Scientist: The target is a homing endonuclease LAGLIDADG domain-containing protein from Burkholderiales: MNNLTSVVVPEPAQFYCEADERNFFTWLSGIDGISKYVGTQSGLNLTIPTPMDRGSFYDLVGLLSRYSLDLKCLRPLTINHPDQWFTDKKNYWYEKVFSS

The starting antibody Fv, numbered sequentially along each chain, is: VH: EVQLVQSGAEVKKPGESLKISCKGSGYSLFKIFIGWVRQMPGKGLEWMGIIELGLGLTRYSPSFQGQVTISADKSITTAYLQWSSLKASDTAMYYCARIDFLKADSDSLLWGQGTLVTVSS VL: DIVMTQTPLSSPVTLGQPASISCRSSQSLTDSNGTIDLSWLQQRPGQPPRLLIYEGSNRASGVPDRFSGSGAGTDFTLKISRVEAEDVGVYYCMQMQIHKLTFGGGTKVEIK

Predicted structure:
């Protein structure tokens, strides 16, 4: 049984070249744990079957981090996850996801 | 103004190879996927696989993995569907579809006109 | 994997009368924001498919308002309020994911 979780992630404010924009969306499209994304005025609405696997979450964290994007949008993917790794304070991204 | 143009109908014999094409125009490659769909005579739509045109990254439906090859030539905005050895059961209409995952509306999905492949001995 | 089941398989309809097509998915297609990941395609005889309805209920550009989509969760309906001759064809529900499109089996609408 899968729940579909919607997460709105920010887009980079601008891309410096075509290759930059291509890199972002190619990376995003390569994350197996994301079933769909759609552009909206608020950012990219990702449709994610939950619970999300570690690898896909890690790739998503990496993408947002490489583009210096806010990670707080990822909280819904971690809070009720059965795998305690998703709320482990030792992860480098923990503070960026959970800080207010 | 955005169009997908597929190569023309093919009549082939079992065992022959075939490569059909789907050429796009009027769009950028790097956020666009081309999917291939089979429709056997009188039957519904079957997903075959998809390619991201920019880097050539492909994914196949399990039913078609190893049965066909999907490829692209980004310099001419063209995707290909290829068989190394056709079977009579490959007789079908083959559609390409351009998919823009950044859109939800009418612009998210555009279909080619279809390529009829007939394989008979 | 998601399986989508359409009923009926065939819907012969008198001109000017309504038609109703059902699609049931094996898993919920409604996300936590209420967004519905279900589309409808129309394939007229001899033509490629075209997008008719997206996100459950939104008509694609150029689609007449006699077409309406409804439903949520696992149960979805396409309705044609008054069938016209040009509406003859096969209708498919569809889910669009990054990695694949998933299609229902199709429902043929024809004039009796």
């Amino acid at each position: 049984m899968n729940n579909l979780t919607s997460v709105v992630v920010p887009e980079p404010a601008q891309f410096y070249c075509e290759a930059d924009e291509r890199n972002f969306f190619t990376w995003l499209s390569g994350i197996d744990g994301i079933s769909k994304y759609v552009g909206t005025q608020s950012g990219l609405n990702l449709t994610i079957p939950t619970p999300m696997d570690r690898g896909s979450f890690y790739d998503l964290v990496g993408l947002l981090s490489r583009y210096s994007l806010d990670l707080k949008c990822l909280r819904p993917l971690t809070i009720n996850h059965p795998d305690q790794w998703f709320t482990d304070k030792k992860n480098y991204w923990y503070e960026k996801v959970f800080s207010s | 103004e955005v169009q997908l143009v597929q190569s023309g109908a093919e009549v082939k014999k079992p065992g022959e190879s075939l490569k059909i094409s789907c050429k796009g125009s009027g769009y950028s490659l790097f956020k666009i996927f081309i999917g291939w769909v089979r429709q056997m005579p009188g039957k519904g739509l079957e997903w075959m696989g998809i390619i991201e045109l920019g880097l050539g990254l492909t994914r196949y439906s399990p039913s078609f993995q190893g049965q066909v090859t999907i490829s692209a030539d980004k310099s001419i905005t063209t995707a290909y569907l290829q068989w190394s050895s056709l079977k009579a059961s490959d007789t079908a209409m083959y559609y390409c579809a351009r998919i823009d995952f950044l859109k939800a509306d009418s612009d998210s999905l555009l279909w080619g006109q279809g390529t009829l492949v007939t394989v008979s001995s | 994997d998601i399986v989508m089941t359409q009923t009926p398989l065939s819907s012969p309809v008198t001109l000017g009368q309504p038609a109703s097509i059902s699609c049931r998915s094996s898993q919920s297609l409604t996300d936590s924001n209420g967004t519905i990941d279900l589309s409808w395609l129309q394939q007229r005889p001899g033509q490629p498919p075209r997008l008719l309805i997206y996100e459950g209920s939104n008509r694609a550009s150029g689609v007449p308002d006699r077409f309406s989509g409804s439903g949520a969760g696992t149960d979805f309906t396409l309705k044609i309020s008054r069938v016209e001759a040009e509406d003859v064809g096969v209708y498919y529900c569809m889910q669009m994911q990054i990695h694949k499109l998933t299609f229902g089996g199709g429902t043929k609408v024809e004039i009796k």

Colleague: Every structure and binding outcome here is a computational prediction, not an assay result.

Scientist: What does VH Phe101Leu do?

Colleague: It is predicted to bind worse, so Phe101 stays. This CDR-H3 ring rests against target Tyr37, and with leucine the complex cannot be modelled reliably. A smaller, aliphatic side chain may be a poor substitute for aromatic packing.

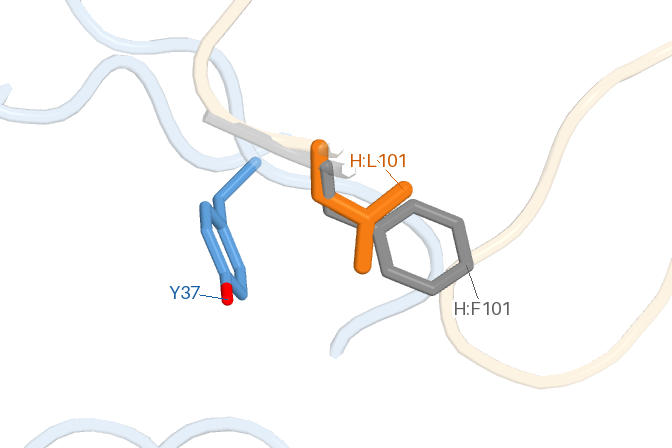
VH Phe101Leu beside target Tyr37, with the old side chain gray, the new one orange and the target blue. In every panel, a dashed line is a polar contact in that particular model; the text follows the consensus of the predictions, so the two can differ.

Scientist: And VH Ser28Leu + VL Asp37Tyr?

Colleague: Computed binding goes down, and neither change is kept. In the parent sequence, Ser28 in CDR-H1 only grazes target Glu18, while Asp37 in CDR-L1 forms a salt bridge with target Lys36. The mutant has no dependable pose. Losing the charge pair is a plausible cause, but the two changes cannot be separated.

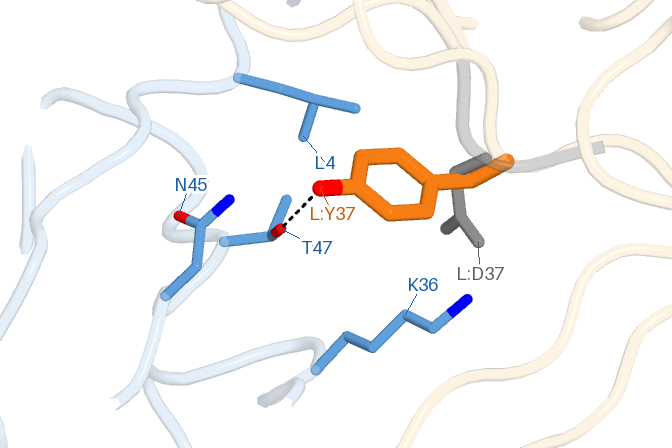
VL Asp37Tyr with target Leu4, Lys36, Asn45 and Thr47.

Scientist: How does VH Leu102Ile fare?

Colleague: It scores below the parent sequence and is dropped. Leu102 in CDR-H3 lies against target Phe25 and Tyr37, with a backbone hydrogen bond to target Gly39. The mutant's placement is uncertain, though branching closer to the backbone may fit this spot badly.

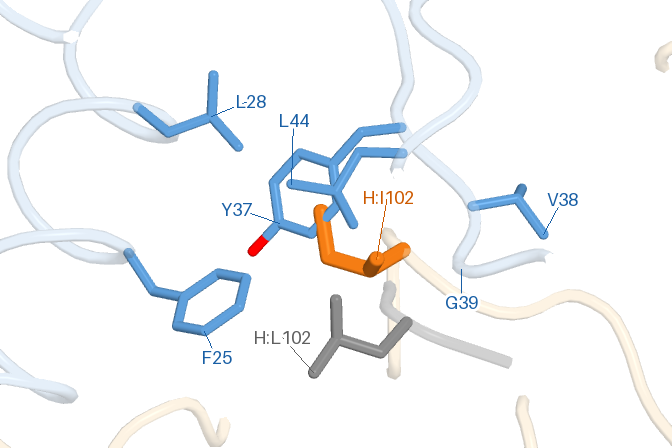
VH Leu102Ile laid onto the parent's pose, near target Phe25, Tyr37 and Gly39.

Scientist: What about VH Phe30Thr?

Colleague: That is a better predicted binder and becomes the parent sequence. Phe30 in CDR-H1 touches Glu18, Glu21 and Arg22 on a target helix. Threonine keeps only Arg22, while VH Phe101 gains contact with target Lys36. A small polar residue probably suits this charged surface better than a bulky hydrophobic ring.

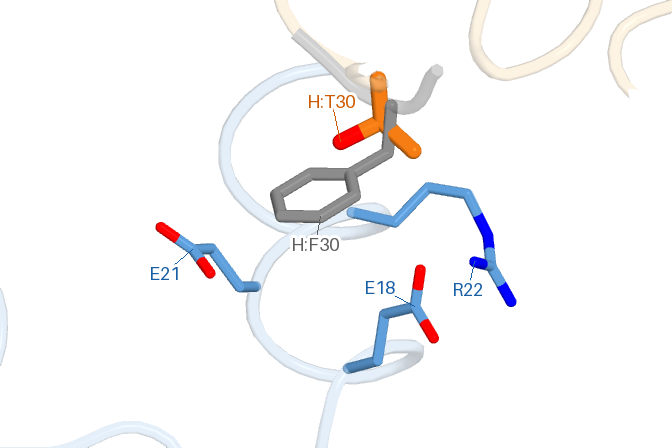
VH Phe30Thr with target Glu18, Glu21 and Arg22.

Scientist: What happens with VH Leu102Tyr?

Colleague: Computed binding goes up sharply, and the change is carried forward. Like leucine, tyrosine meets target Phe25 and Tyr37, but it also fits against Glu11, Gly39 and Leu44 and hydrogen-bonds to Glu11. The ring seems to fill the site while delivering its hydroxyl to a carboxylate. Elsewhere, VH Glu52 gains a hydrogen bond to target Thr26, and VH Leu57 reaches target Ser29.

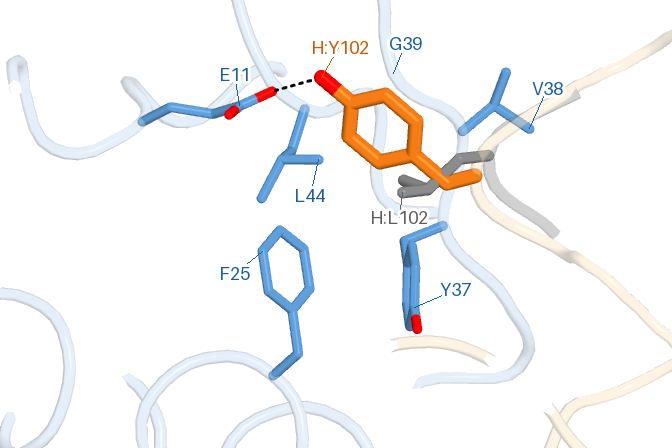
VH Leu102Tyr among target Glu11, Phe25, Tyr37, Gly39 and Leu44.

Scientist: And VH Gly54Asp?

Colleague: It is a poorer predicted binder, so glycine stays. Gly54 in CDR-H2 only brushes target Arg22 and Thr26. Aspartate makes a salt bridge with Arg22, but VH Glu52 loses its hydrogen bond to Thr26. The new charge pair may not repay that loss, or the loop may need glycine's flexibility.

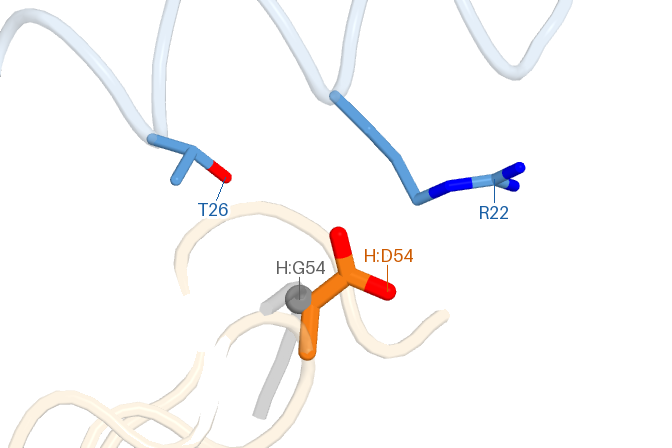
VH Gly54Asp with target Arg22 and Thr26.

Scientist: How does VH Arg59Thr compare?

Colleague: It scores far below the parent sequence and is discarded. Arg59 in CDR-H2 forms a salt bridge with Asp32 in a target loop, and no trustworthy pose emerges with threonine. Short and uncharged, it presumably cannot replace that pairing.

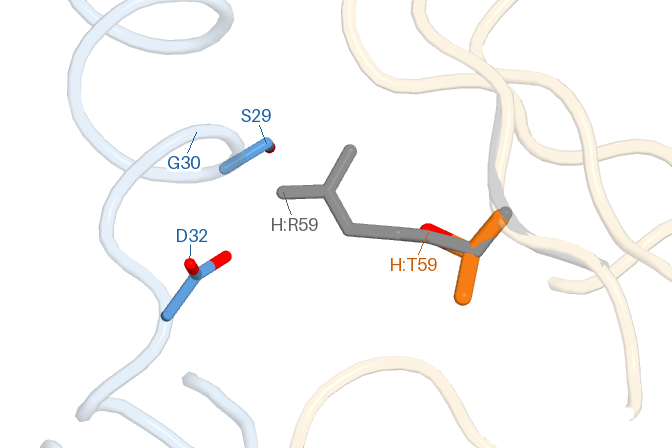
VH Arg59Thr laid onto the parent's pose, near target Ser29, Gly30 and Asp32.

Scientist: What does VH Tyr102Lys do?

Colleague: It is predicted to bind far worse, so tyrosine remains. The model cannot place this mutant with confidence. Lysine could in principle pair with target Glu11, but a flexible, charged chain probably cannot reproduce the ring's fit against target Phe25, Tyr37 and Leu44.

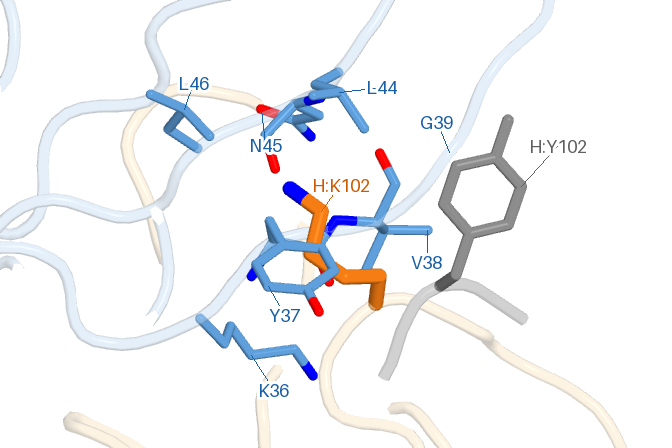
VH Tyr102Lys laid onto the parent's pose, near target Tyr37, Gly39 and Leu44.

Scientist: What about VL Asp31Ile?

Colleague: This mutant scores above the parent sequence and replaces it. Asp31 in CDR-L1 touches only target Leu4, whereas isoleucine also covers Ser6 and Thr47. Nearby, VL Asn33 picks up a hydrogen bond to target Ser6. These uncharged strand residues appear to prefer a hydrophobic neighbour to a carboxylate.

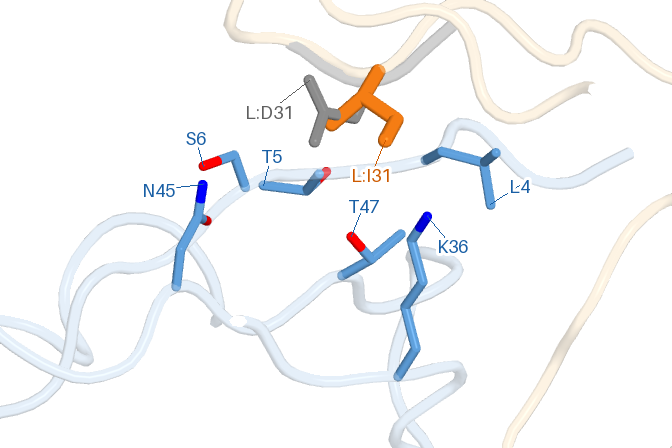
VL Asp31Ile with target Leu4, Ser6 and Thr47.

Scientist: And VL Ser32Ala?

Colleague: Computed binding goes down steeply, and serine is retained. This CDR-L1 residue bonds backbone to backbone with target Leu4, and its hydroxyl bonds to the backbone of target Ser6. Alanine gives no reliable pose, which suggests that the hydroxyl helps fasten the loop to the strand.

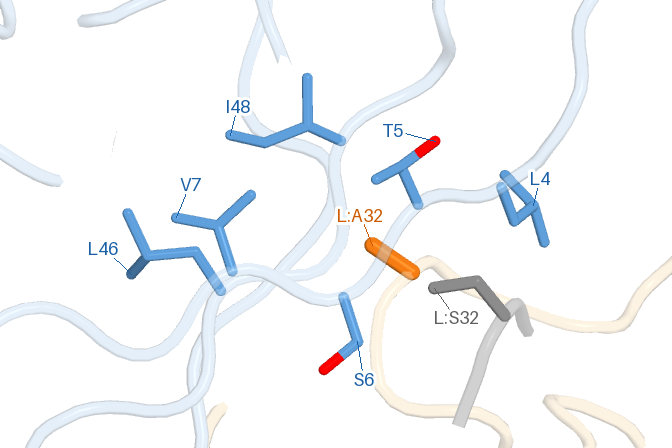
VL Ser32Ala laid onto the parent's pose, near target Leu4, Thr5 and Ser6.

Scientist: What happens with VH Tyr102Leu?

Colleague: It is a much poorer predicted binder and is set aside. Leucine keeps the contacts with target Phe25 and Tyr37 and the backbone bond to Gly39, but no longer reaches Glu11 or Leu44. Tyrosine's advantage therefore seems to lie in its extra reach and its hydroxyl.

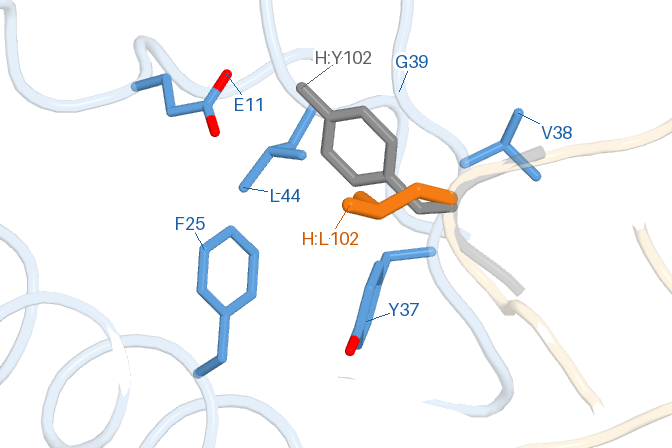
VH Tyr102Leu among target Glu11, Phe25, Tyr37 and Leu44.

Scientist: How does VH Glu52Leu + VH Leu55Ser fare?

Colleague: The pair is predicted to bind better, and both changes enter the parent sequence. These CDR-H2 positions trade roles at target Thr26: Leu52 keeps glutamate's packing without its hydrogen bond, and Ser55 now supplies one, giving up leucine's contact with target Arg22. That arrangement may suit threonine's methyl and hydroxyl better, but neither change can be credited alone.

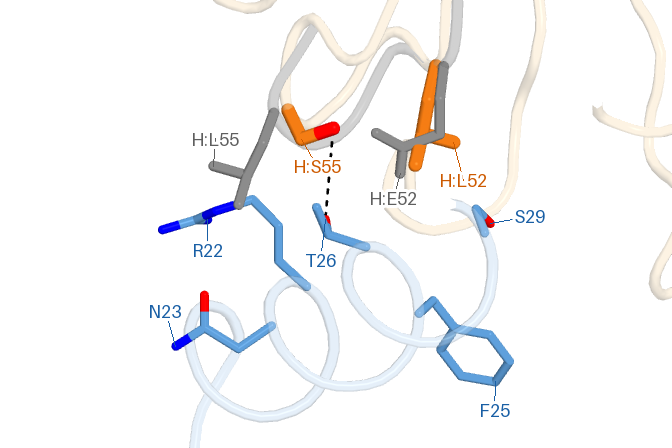
VH Glu52Leu + VH Leu55Ser with target Arg22, Thr26 and Ser29.

Scientist: What about VH Ala104Met?

Colleague: Computed binding is about the same, so alanine stays. Ala104 in CDR-H3 hardly reaches target Val38, and methionine settles against it. The added contact brings no clear benefit, perhaps because it restrains a flexible side chain.

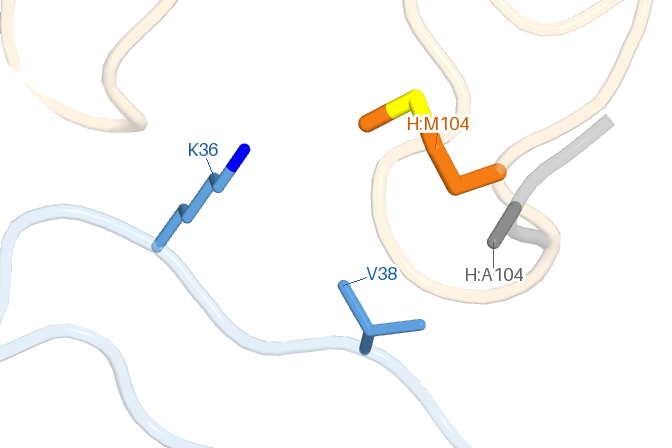
VH Ala104Met with target Lys36 and Val38.

Scientist: And VH Lys103Asp?

Colleague: It scores roughly level with the parent sequence and is not adopted. Neither residue makes a lasting target contact from this CDR-H3 position, which probably explains why reversing the charge matters so little.

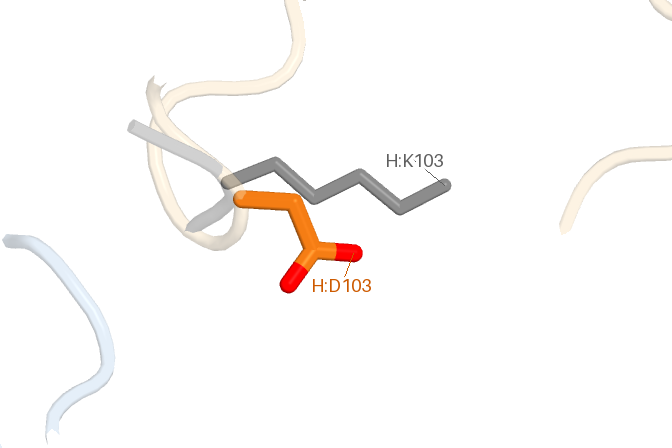
VH Lys103Asp, with no target residue close enough to be drawn.

Scientist: What does VL Met96Asp do?

Colleague: Predicted binding hardly moves, and methionine is kept. Met96 in CDR-L3 skims target Lys36, whereas aspartate forms a salt bridge and a backbone hydrogen bond with it. However, VL Gln97 loses its hydrogen bond to target Ser35, so gain and loss may cancel.

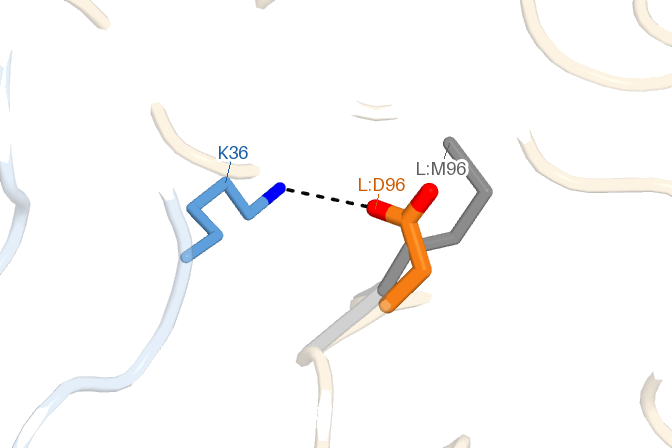
VL Met96Asp beside target Lys36.

Scientist: How does VH Tyr102Gln compare?

Colleague: It is predicted to bind worse, so tyrosine stays. Glutamine keeps the backbone bond to target Gly39 and also bonds to that backbone through its side chain. It gives up the hydrogen bond to target Glu11 and the packing against Phe25, Tyr37 and Leu44. Polar contacts alone apparently cannot replace the ring.

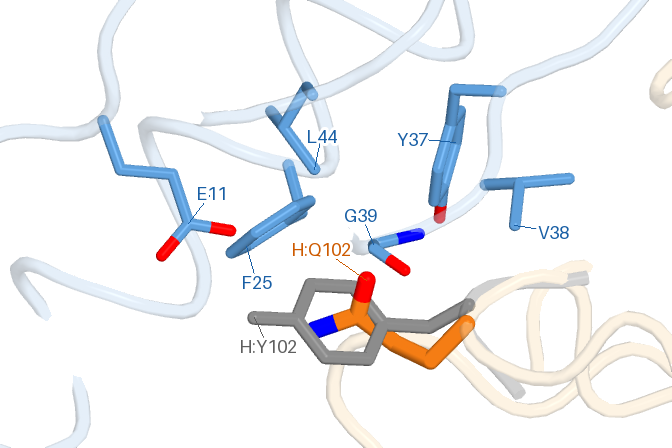
VH Tyr102Gln among target Glu11, Phe25, Tyr37, Gly39 and Leu44.

Scientist: And VL Ile98Val?

Colleague: It is a comparable predicted binder, and the parent sequence stands. In CDR-L3, valine preserves isoleucine's backbone bond to target Ser35 and its packing against Lys36 and Tyr37. Contact with target Ser29 goes, as do hydrogen bonds from VL Gln97 to target Ser35 and VL His99 to target Ile31, at little apparent cost.

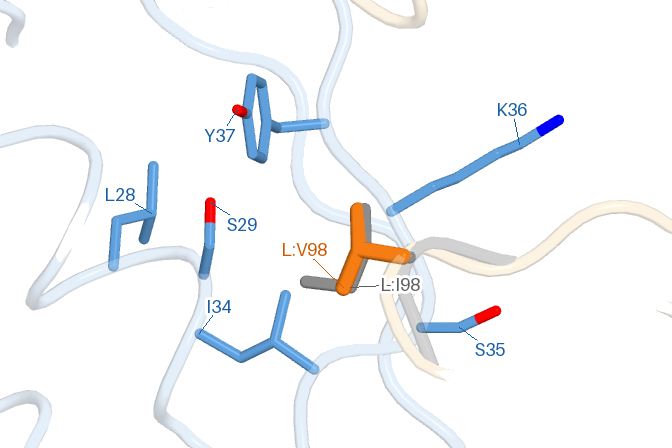
VL Ile98Val with target Ser29, Ser35, Lys36 and Tyr37.

Scientist: Which design comes out best overall?

Colleague: The one carrying VH Phe30Thr + VH Glu52Leu + VH Leu55Ser + VH Leu102Tyr + VL Asp31Ile. It is predicted to bind far better than the start, with a confidently modelled interface. Its sequence is: VH: EVQLVQSGAEVKKPGESLKISCKGSGYSLTKIFIGWVRQMPGKGLEWMGIILLGSGLTRYSPSFQGQVTISADKSITTAYLQWSSLKASDTAMYYCARIDFYKADSDSLLWGQGTLVTVSS VL: DIVMTQTPLSSPVTLGQPASISCRSSQSLTISNGTIDLSWLQQRPGQPPRLLIYEGSNRASGVPDRFSGSGAGTDFTLKISRVEAEDVGVYYCMQMQIHKLTFGGGTKVEIK

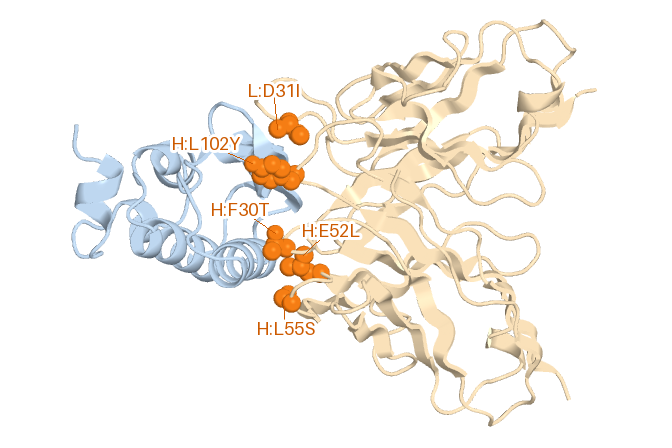
The final complex, with the target pale blue, the binder pale orange and side chains that differ from the start as orange spheres.

Scientist: So what does this target want from a binder?

Colleague: The predictions favor tyrosine at VH 102, with its ring against target Phe25, Tyr37 and Leu44 and its hydroxyl at Glu11, and an aromatic neighbour at VH 101. Along the target helix they favor a small polar residue at VH 30, and VH Leu52 together with VH Ser55 around target Thr26. The target strands suit a hydrophobic side chain at VL 31, serine at VL 32 and isoleucine or valine at VL 98. VH Arg59 is best kept opposite target Asp32, as is, less certainly, VL Asp37 opposite target Lys36.

They weigh against leucine, isoleucine, lysine or glutamine at VH 102, phenylalanine at VH 30, and aspartate at VH 54 or VL 31. An added contact is not enough in itself: neither new salt bridges from VH 54 and VL 96 nor extra packing from VH 104 raise computed binding.